Substitutions in a nanobody against a MIP18 family-like protein

The starting design is a 120-residue nanobody modelled against a MIP18 family-like domain-containing protein from Lactobacillaceae. It sits across a helix and a neighbouring strand, both rich in acidic side chains.

Target sequence: MLREAAKLSKTETAVMTALADVIDPELGIDMVNLGLIYNVTVVDGHCDIAMTLTTMGCPLGNMLDDAITEAALSVDGVTECDIHLVWEPAWNMGMMTRYAKVALGIHE

Starting nanobody: QVQLQESGGGLVQAGGSLRLSCAASGSIYSFSPAGWYRQAPGKEREQVAGITSGGTTKYADSVKGRFTISRDNDTVYLQMNSLKPEDTAVYYCAAGLKDEERPGLSRRYWGQGTQVTVSS

This is the structural model for those sequences.
Amino acid sequence: MLREAAKLSKTETAVMTALADVIDPELGIDMVNLGLIYNVTVVDGHCDIAMTLTTMGCPLGNMLDDAITEAALSVDGVTECDIHLVWEPAWNMGMMTRYAKVALGIHE
Amino acid sequence: QVQLQESGGGLVQAGGSLRLSCAASGSIYSFSPAGWYRQAPGKEREQVAGITSGGTTKYADSVKGRFTISRDNDTVYLQMNSLKPEDTAVYYCAAGLKDEERPGLSRRYWGQGTQVTVSS
Repeated sequence: MLREAAKLSKTETAVMTALADVIDPELGIDMVNLGLIYNVTVVDGHCDIAMTLTTMGCPLGNMLDDAITEAALSVDGVTECDIHLVWEPAWNMGMMTRYAKVALGIHE
Repeated sequence: QVQLQESGGGLVQAGGSLRLSCAASGSIYSFSPAGWYRQAPGKEREQVAGITSGGTTKYADSVKGRFTISRDNDTVYLQMNSLKPEDTAVYYCAAGLKDEERPGLSRRYWGQGTQVTVSS
């Protein structure tokens, strides 16, 4: 999670909260706790979400894209949502929150 | 291009019921999330109900238990029961649609609004 690098606006925080309801069906953990959401910005109602997947070519990507879009567009002040699937930096287990690591039985 | 049209508004006595419908024109299949919003004179627009493509619903506290959102293929409904004068507002349908050329981009569309007036 790189959200510590910048303060989130009220609307950006609402989007992150909504994204925490999007569950990875294989792992049972939400996208935010898995560290899959790299950045969220909202400018003049335009929400840009930079995110990744645990492996390139993950078959769940299209399904998660729809769920992410629904979550973002449900937030007041968001009029459009643009999802950017990125592979840099590559996802790794260190990006998960402590909650997610405990839930999956992963030790630092 | 998506155009949303509301219907079912009107004048009703307090305690009565109305059913709003929102239909998409054209060849759309994926307007999600969909929702109903209202704006009373001098007030900010507020969401009263929302529904996802998977059927998950949410409601404003002020309408919970009285209003029910539902959907079928390309129509979204709002059943409004036990209406109160404070429910008087212009009601708007809103929904998201994916851009045809940019699959990562989705945009919210709004209807023109339908007036609901609840008399005491």

Numbering is sequential along each chain and follows no antibody scheme. All structures and effects on binding here come from calculation, with nothing measured in the laboratory.

The nanobody's CDR3 loop runs along the strand, with Gly104, Ser106 and Arg108 making backbone-to-backbone hydrogen bonds to target Ile83, Cys81 and Thr79, respectively. Ser32 and Pro33 of CDR1 and Ser53 of CDR2 gather around target Glu70 on the helix, while Lys98 of CDR3 forms salt bridges with target Asp65 and Asp66. This design is the first baseline, and any variant that improves on the baseline replaces it. Residues belong to the nanobody unless marked as the target's.

The first variant changes serine 32 to leucine and aspartate 99 to serine. Ser32 rests against target Glu70 and hydrogen-bonds to it, while Asp99 has no lasting contact. The variant is predicted to bind far worse, and it cannot be placed reliably on the target. The contacts alone do not explain so large a loss or show which substitution is responsible.

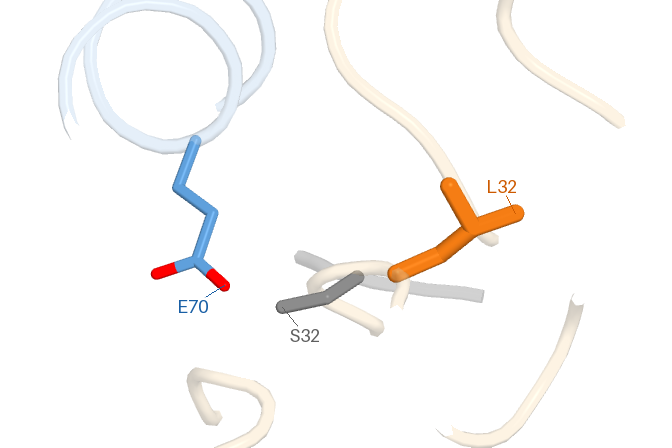
Serine 32 to leucine is overlaid on the baseline pose near target Glu70, with the old side chain gray, the new one orange and the target blue. Only one of the repeated predictions is pictured each time, with dashes for its possible hydrogen bonds; the description keeps to bonds found in a majority of the models.

The next variant changes serine 30 to arginine and leucine 105 to tyrosine. Ser30 has no regular partner, and Leu105 lies against target Asp82. This variant is expected to be a stronger binder and becomes the baseline. Arg30 forms a salt bridge with target Asp66, and Tyr105 spreads over target His46, Glu80 and Asp82, hydrogen-bonding to the glutamate. Elsewhere, Lys98 gains a hydrogen bond to target Thr69, and Arg107 loses its salt bridge to target Glu80. Either the added charge pair or the broad, polar-tipped ring could account for the gain.

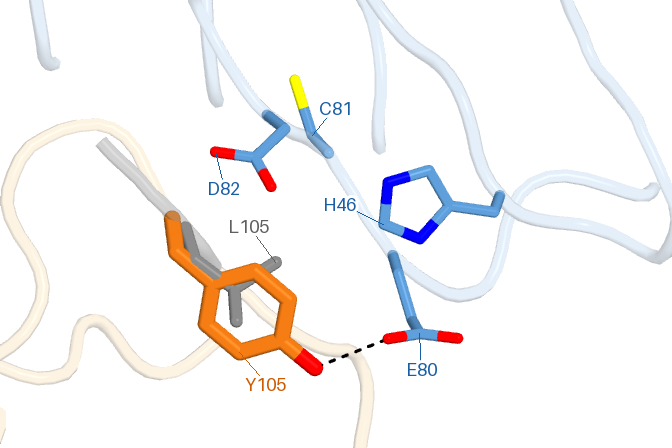
Leucine 105 to tyrosine is shown with target His46, Glu80, Cys81 and Asp82.

Serine 53 to lysine is then paired with serine 106 to glutamate. Ser53 hydrogen-bonds to target Glu70, and the Ser106 backbone pairs with target Cys81. The calculation strongly disfavors the variant and finds no dependable pose. Long, charged side chains may not fit where the serines sit, and a glutamate also brings negative charge to an acidic surface.

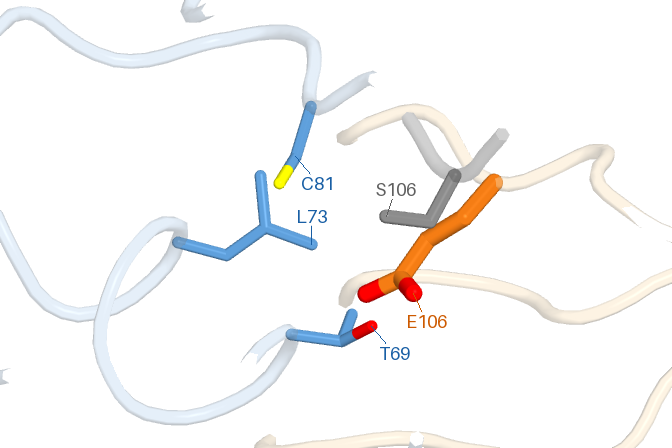
Serine 106 to glutamate is overlaid on the baseline pose near target Thr69, Leu73 and Cys81.

Another variant changes glycine 104 to leucine and arginine 108 to aspartate. Gly104 pairs with target Ile83. Arg108 pairs with and leans on target Thr79, and also hydrogen-bonds to the backbone of target Leu73. Predicted binding is much worse, with no settled placement. Aspartate has neither arginine's reach nor its hydrogen-bond donors, and leucine may restrict the loop, so either could be at fault.

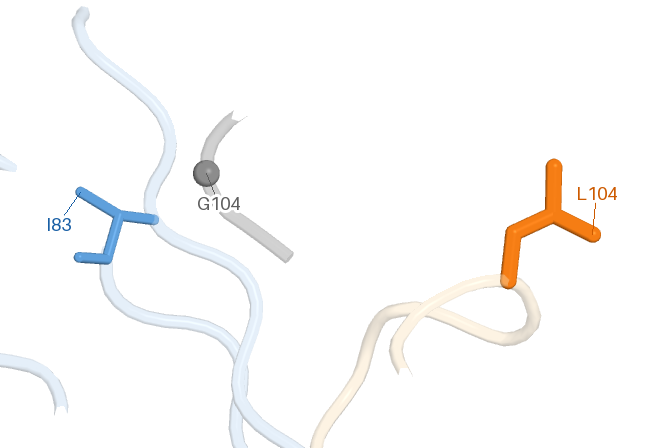
Glycine 104 to leucine is overlaid on the baseline pose beside target Ile83.

Glycine 104 to asparagine comes with arginine 107 to phenylalanine. The glycine bonds to the backbone of target Ile83, and the arginine lies against target Glu80. The result is expected to be a far weaker binder, and its pose is uncertain. The loop may need backbone angles that glycine adopts easily, though removing a positive charge near the acidic strand could also matter.

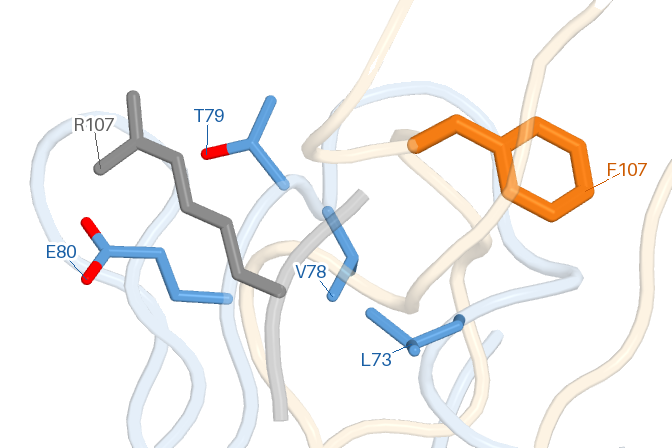
Arginine 107 to phenylalanine is overlaid on the baseline pose near target Leu73, Val78, Thr79 and Glu80.

Next come proline 103 to tyrosine and arginine 108 to phenylalanine. Pro103 only grazes target Asp82, whereas Arg108 links target Leu73 and Thr79. This pair is heavily disfavored by the calculation, leaving no trustworthy contacts to read. A phenyl ring cannot donate arginine's hydrogen bond, and losing proline may loosen the loop.

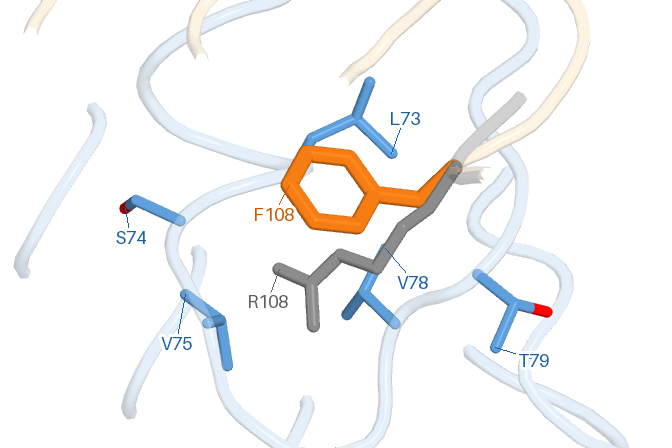
Arginine 108 to phenylalanine is overlaid on the baseline pose near target Leu73, Ser74 and Thr79.

Glycine 104 to alanine and serine 106 to glycine alter the residues whose backbones pair with target Ile83 and Cys81. The variant is predicted to bind much worse and takes up no clear position. Both new residues can in principle make the same backbone bonds, so the cost may lie in the loop's preferred shape.

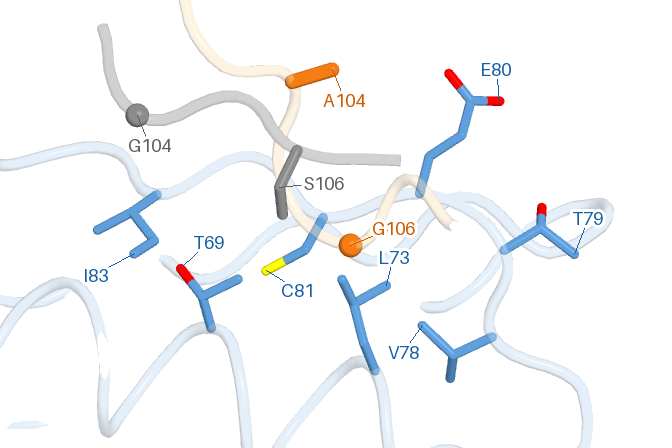
Glycine 104 to alanine and serine 106 to glycine are overlaid on the baseline pose near target Thr69, Leu73, Cys81 and Ile83.

The following variant changes proline 103 to lysine and tyrosine 105 to phenylalanine. Pro103 brushes target Asp82, while Tyr105 covers target His46, Glu80 and Asp82. It is expected to be a much weaker binder, with no reliable pose. Phenylalanine lacks the hydroxyl that can bond to target Glu80, a plausible cause, although the effect of the lysine cannot be separated out.

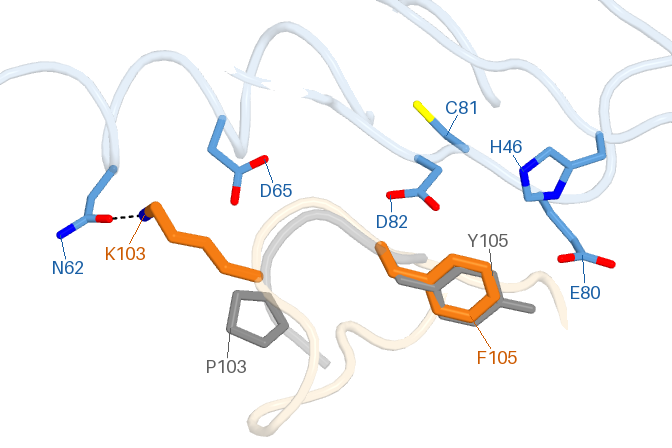
Proline 103 to lysine and tyrosine 105 to phenylalanine are shown with target His46, Asp65, Glu80 and Asp82.

Serine 32 to phenylalanine is combined with threonine 52 to serine. Ser32 hydrogen-bonds to target Glu70, which Thr52 only skims. The calculation disfavors this variant by a wide margin and cannot seat it with confidence. A rigid aromatic ring may be too bulky for the space beside the helix.

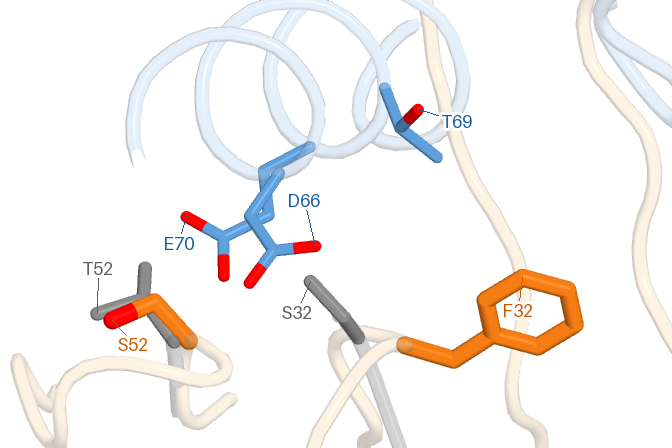
Serine 32 to phenylalanine and threonine 52 to serine are overlaid on the baseline pose near target Asp66, Thr69 and Glu70.

Serine 32 to leucine now appears with proline 33 to methionine. Both old residues touch target Glu70, and Pro33 also meets target Leu73. The variant is predicted to bind better, and both substitutions enter the baseline. Leu32 gives up the serine's hydrogen bond and settles against target Asp66 and Thr69, while Met33 keeps the proline's partners. Nonpolar contact along the helix may be the benefit. Since the same leucine is part of the disfavored first variant, its value seems to depend on its neighbours, perhaps on removing the stiff proline.

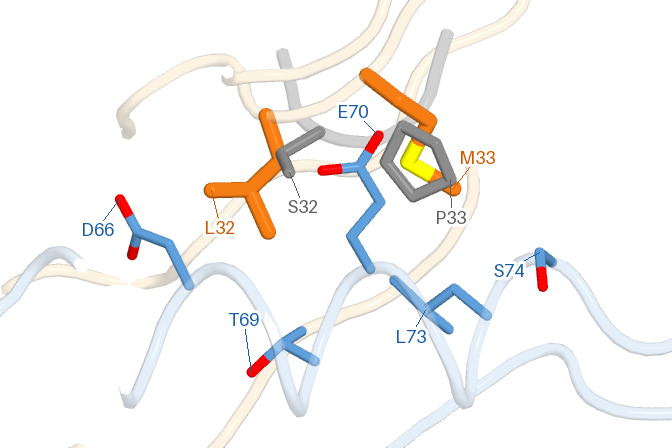
Serine 32 to leucine and proline 33 to methionine are shown with target Asp66, Thr69, Glu70 and Leu73.

The next substitutions are arginine 30 to serine and tyrosine 105 to isoleucine. Arg30 pairs its charge with target Asp66, and Tyr105 hydrogen-bonds to target Glu80. Predicted binding is far worse. Ser30 holds no contact, and Ile105 touches the same residues as tyrosine but without the hydrogen bond. Lys98 also loses contacts on the helix, and the Arg102 salt bridge moves from target Asp82 to target Glu80. The result suggests that covering this surface is not enough without polar partners for its acids.

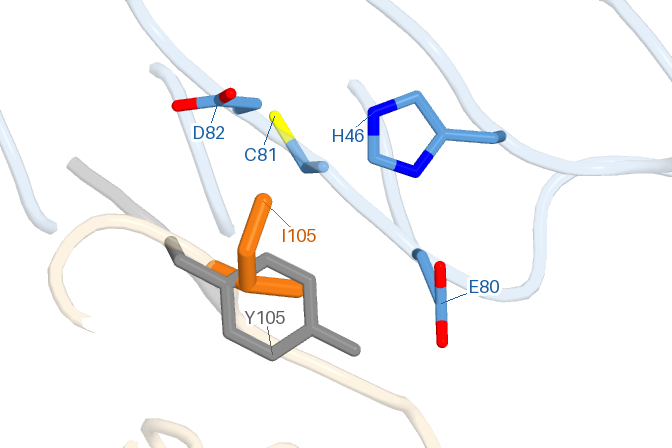
Tyrosine 105 to isoleucine is shown with target His46, Glu80, Cys81 and Asp82.

Threonine 52 to serine is then paired with serine 106 to alanine. Thr52 lightly touches target Glu70, and Ser106 bonds to the backbone of target Cys81. This variant is expected to be a far stronger binder and becomes the baseline. Ala106 keeps the backbone bond and now nestles against target Thr69, while Ser52 remains marginal. The Gly104 backbone gains a hydrogen bond to target Asp65, although Lys98 loses contacts with target Asp66 and Thr69, and Tyr105 leaves target His46. A methyl group may suit the space between helix and strand better than serine's polar side chain, but neither substitution is tested alone.

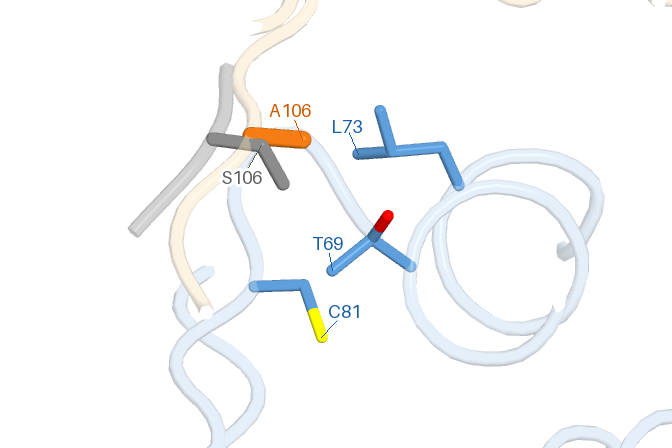
Serine 106 to alanine is shown with target Thr69, Leu73 and Cys81.

From this baseline come glycine 104 to tyrosine and alanine 106 to asparagine. Gly104 bonds to target Asp65 and Ile83, and Ala106 meets target Thr69 and Cys81. The calculation strongly disfavors the pair. Strand pairing survives, Asn106 keeps the alanine's partners, and Tyr104 lies against target Asp65, Ile83 and Leu85. However, the hydrogen bond to target Asp65 disappears, as do the Leu32 contact with target Glu70 and the Arg102 salt bridge. The larger side chains probably disturb how the loop sits.

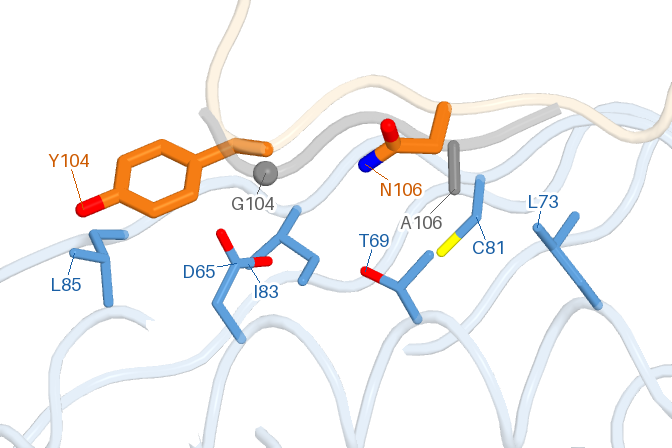
Glycine 104 to tyrosine and alanine 106 to asparagine are shown with target Asp65, Thr69, Cys81, Ile83 and Leu85.

Another variant changes arginine 102 to lysine and proline 103 to leucine. Arg102 forms a salt bridge with target Asp82, and Pro103 now grazes target Asp65. Predicted binding is about the same, so the baseline stays. Lys102 has no persistent contact, and Leu103 is as peripheral as the proline. The salt bridge thus appears to contribute little, as is common for charge pairs exposed to water.

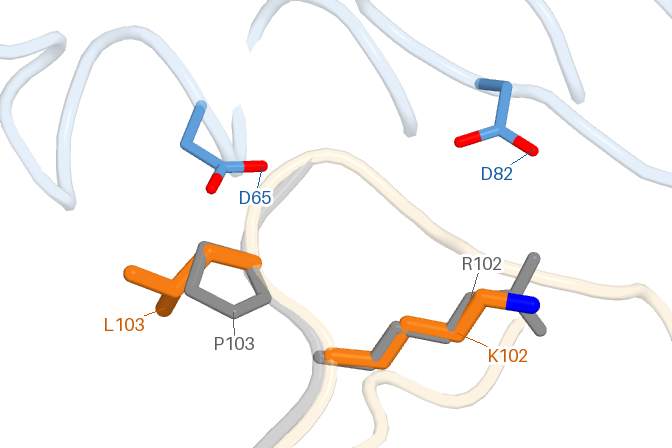
Arginine 102 to lysine and proline 103 to leucine are shown with target Asp65 and Asp82.

Glycine 104 to tyrosine is next combined with arginine 107 to threonine. The glycine hydrogen-bonds to target Asp65 and Ile83, and the arginine rests on target Glu80. The variant is predicted to bind worse. Thr107 preserves the arginine's contact. Tyr104 keeps the strand pairing, touches target Leu60, Asp65, Ile83 and Leu85, and trades the hydrogen bond to target Asp65 for one to the backbone of target Leu60. The added contacts bring no net gain, again suggesting that glycine best suits the loop's shape.

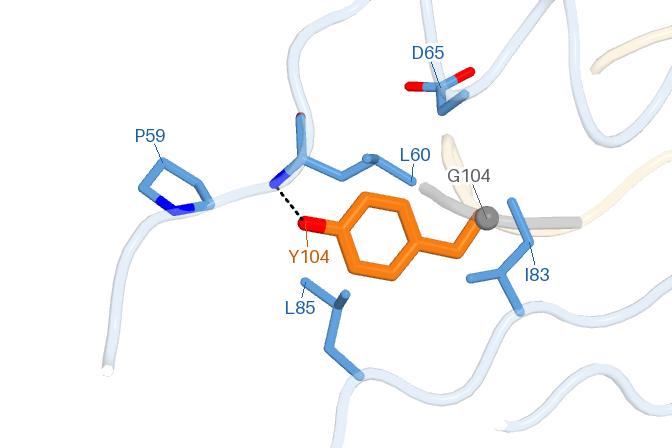
Glycine 104 to tyrosine is shown with target Pro59, Leu60, Asp65, Ile83 and Leu85.

Arginine 30 to asparagine accompanies arginine 108 to phenylalanine. Arg30 forms the salt bridge to target Asp66, and Arg108 holds target Leu73 and Thr79. The variant is expected to be a much weaker binder, and no convincing pose emerges. Neither new side chain can reproduce the arginine's interaction, and the lost positive charge probably reduces attraction to this acidic site.

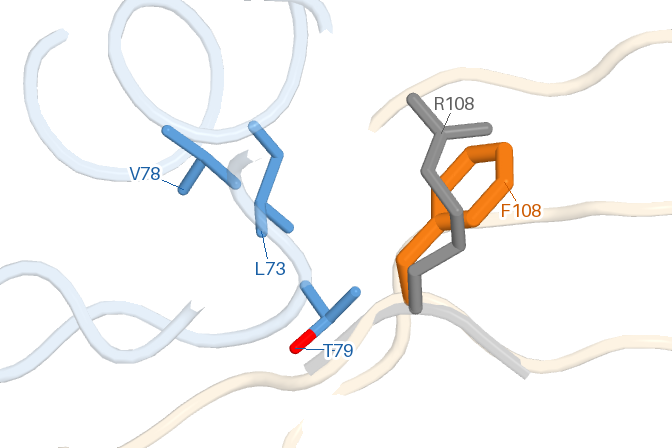
Arginine 108 to phenylalanine is overlaid on the baseline pose near target Leu73, Val78 and Thr79.

Phenylalanine 31 to leucine and aspartate 99 to serine alter residues with no sustained target contact. The calculation is essentially indifferent, and the baseline is kept. Neither new residue engages the target. Ser99 is tolerated here alongside Leu32, so the first variant's result probably depends on the sequence around them.

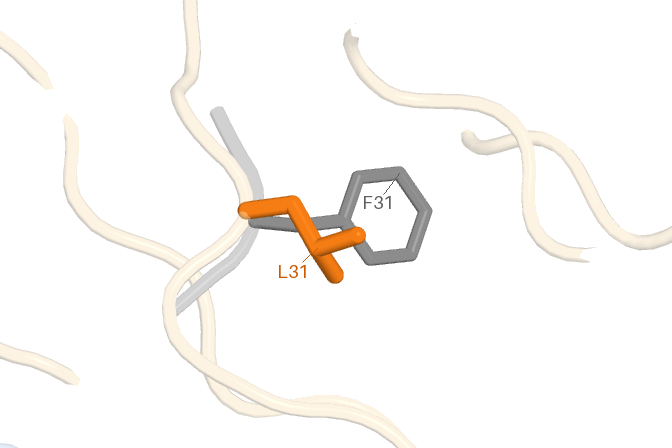
Phenylalanine 31 to leucine is shown, with no target residue near enough to draw.

Leucine 32 to alanine is paired with tyrosine 105 to arginine. Leu32 lies along target Asp66, Thr69 and Glu70, and Tyr105 covers target Glu80 and Asp82, hydrogen-bonding to the former. The variant is predicted to bind far worse. Ala32 loses touch with the helix, and Arg105 takes over the salt bridge to target Asp82 from Arg102. Lys98 and Arg108 gain helix contacts, but these apparently cannot make up for what leucine and tyrosine supply.

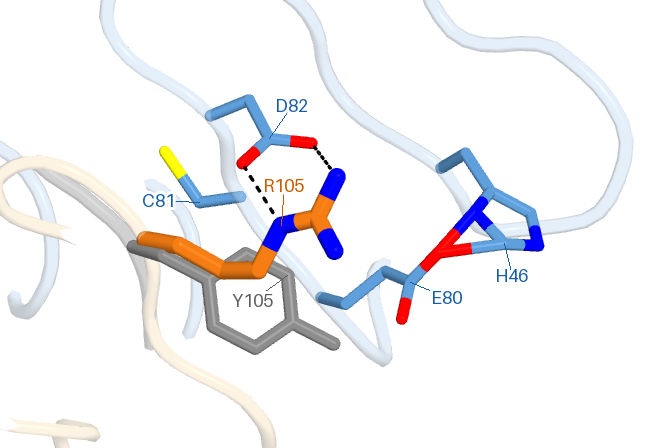
Tyrosine 105 to arginine is shown with target His46, Glu80, Cys81 and Asp82.

The best design overall carries serine 30 to arginine, serine 32 to leucine, proline 33 to methionine, threonine 52 to serine, leucine 105 to tyrosine and serine 106 to alanine. It is predicted to bind far better than the starting design, and its interface is modelled with confidence.

Final nanobody: QVQLQESGGGLVQAGGSLRLSCAASGSIYRFLMAGWYRQAPGKEREQVAGISSGGTTKYADSVKGRFTISRDNDTVYLQMNSLKPEDTAVYYCAAGLKDEERPGYARRYWGQGTQVTVSS

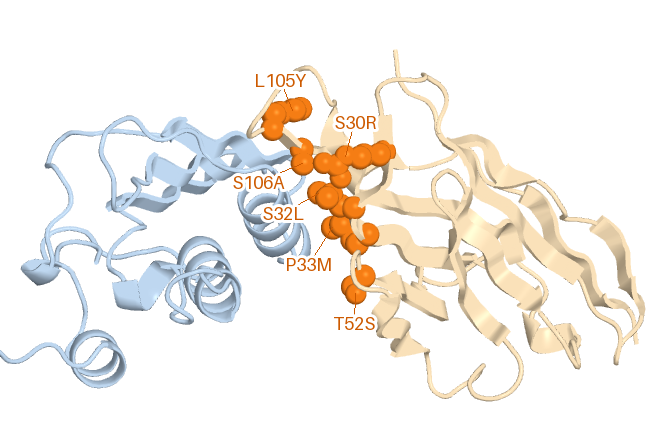
The whole final complex is shown with the target pale blue, the nanobody pale orange and the side chains that differ from the start as orange spheres.

Against this target, the predictions favor a CDR3 whose backbone pairs with target Ile83, Cys81 and Thr79 through positions 104, 106 and 108. Because substitutions always come in pairs, the side-chain preferences are inferences: glycine at 104, a small nonpolar alanine at 106, arginine at 108 to reach the backbone of target Leu73, and tyrosine at 105 to cover the strand and bond to target Glu80. Along the helix, they favor arginine at 30 opposite target Asp66, leucine and methionine together at 32 and 33, and serines at 52 and 53 near target Glu70, with Lys98 retained opposite target Asp65.

Positions 31, 99, 102 and 103 appear more forgiving in the best design. The predictions argue against adding a side chain at 104, placing larger polar or charged residues at 106, putting an aromatic ring at 32 or trimming its leucine to alanine, and giving up Arg30, Tyr105 or Arg108.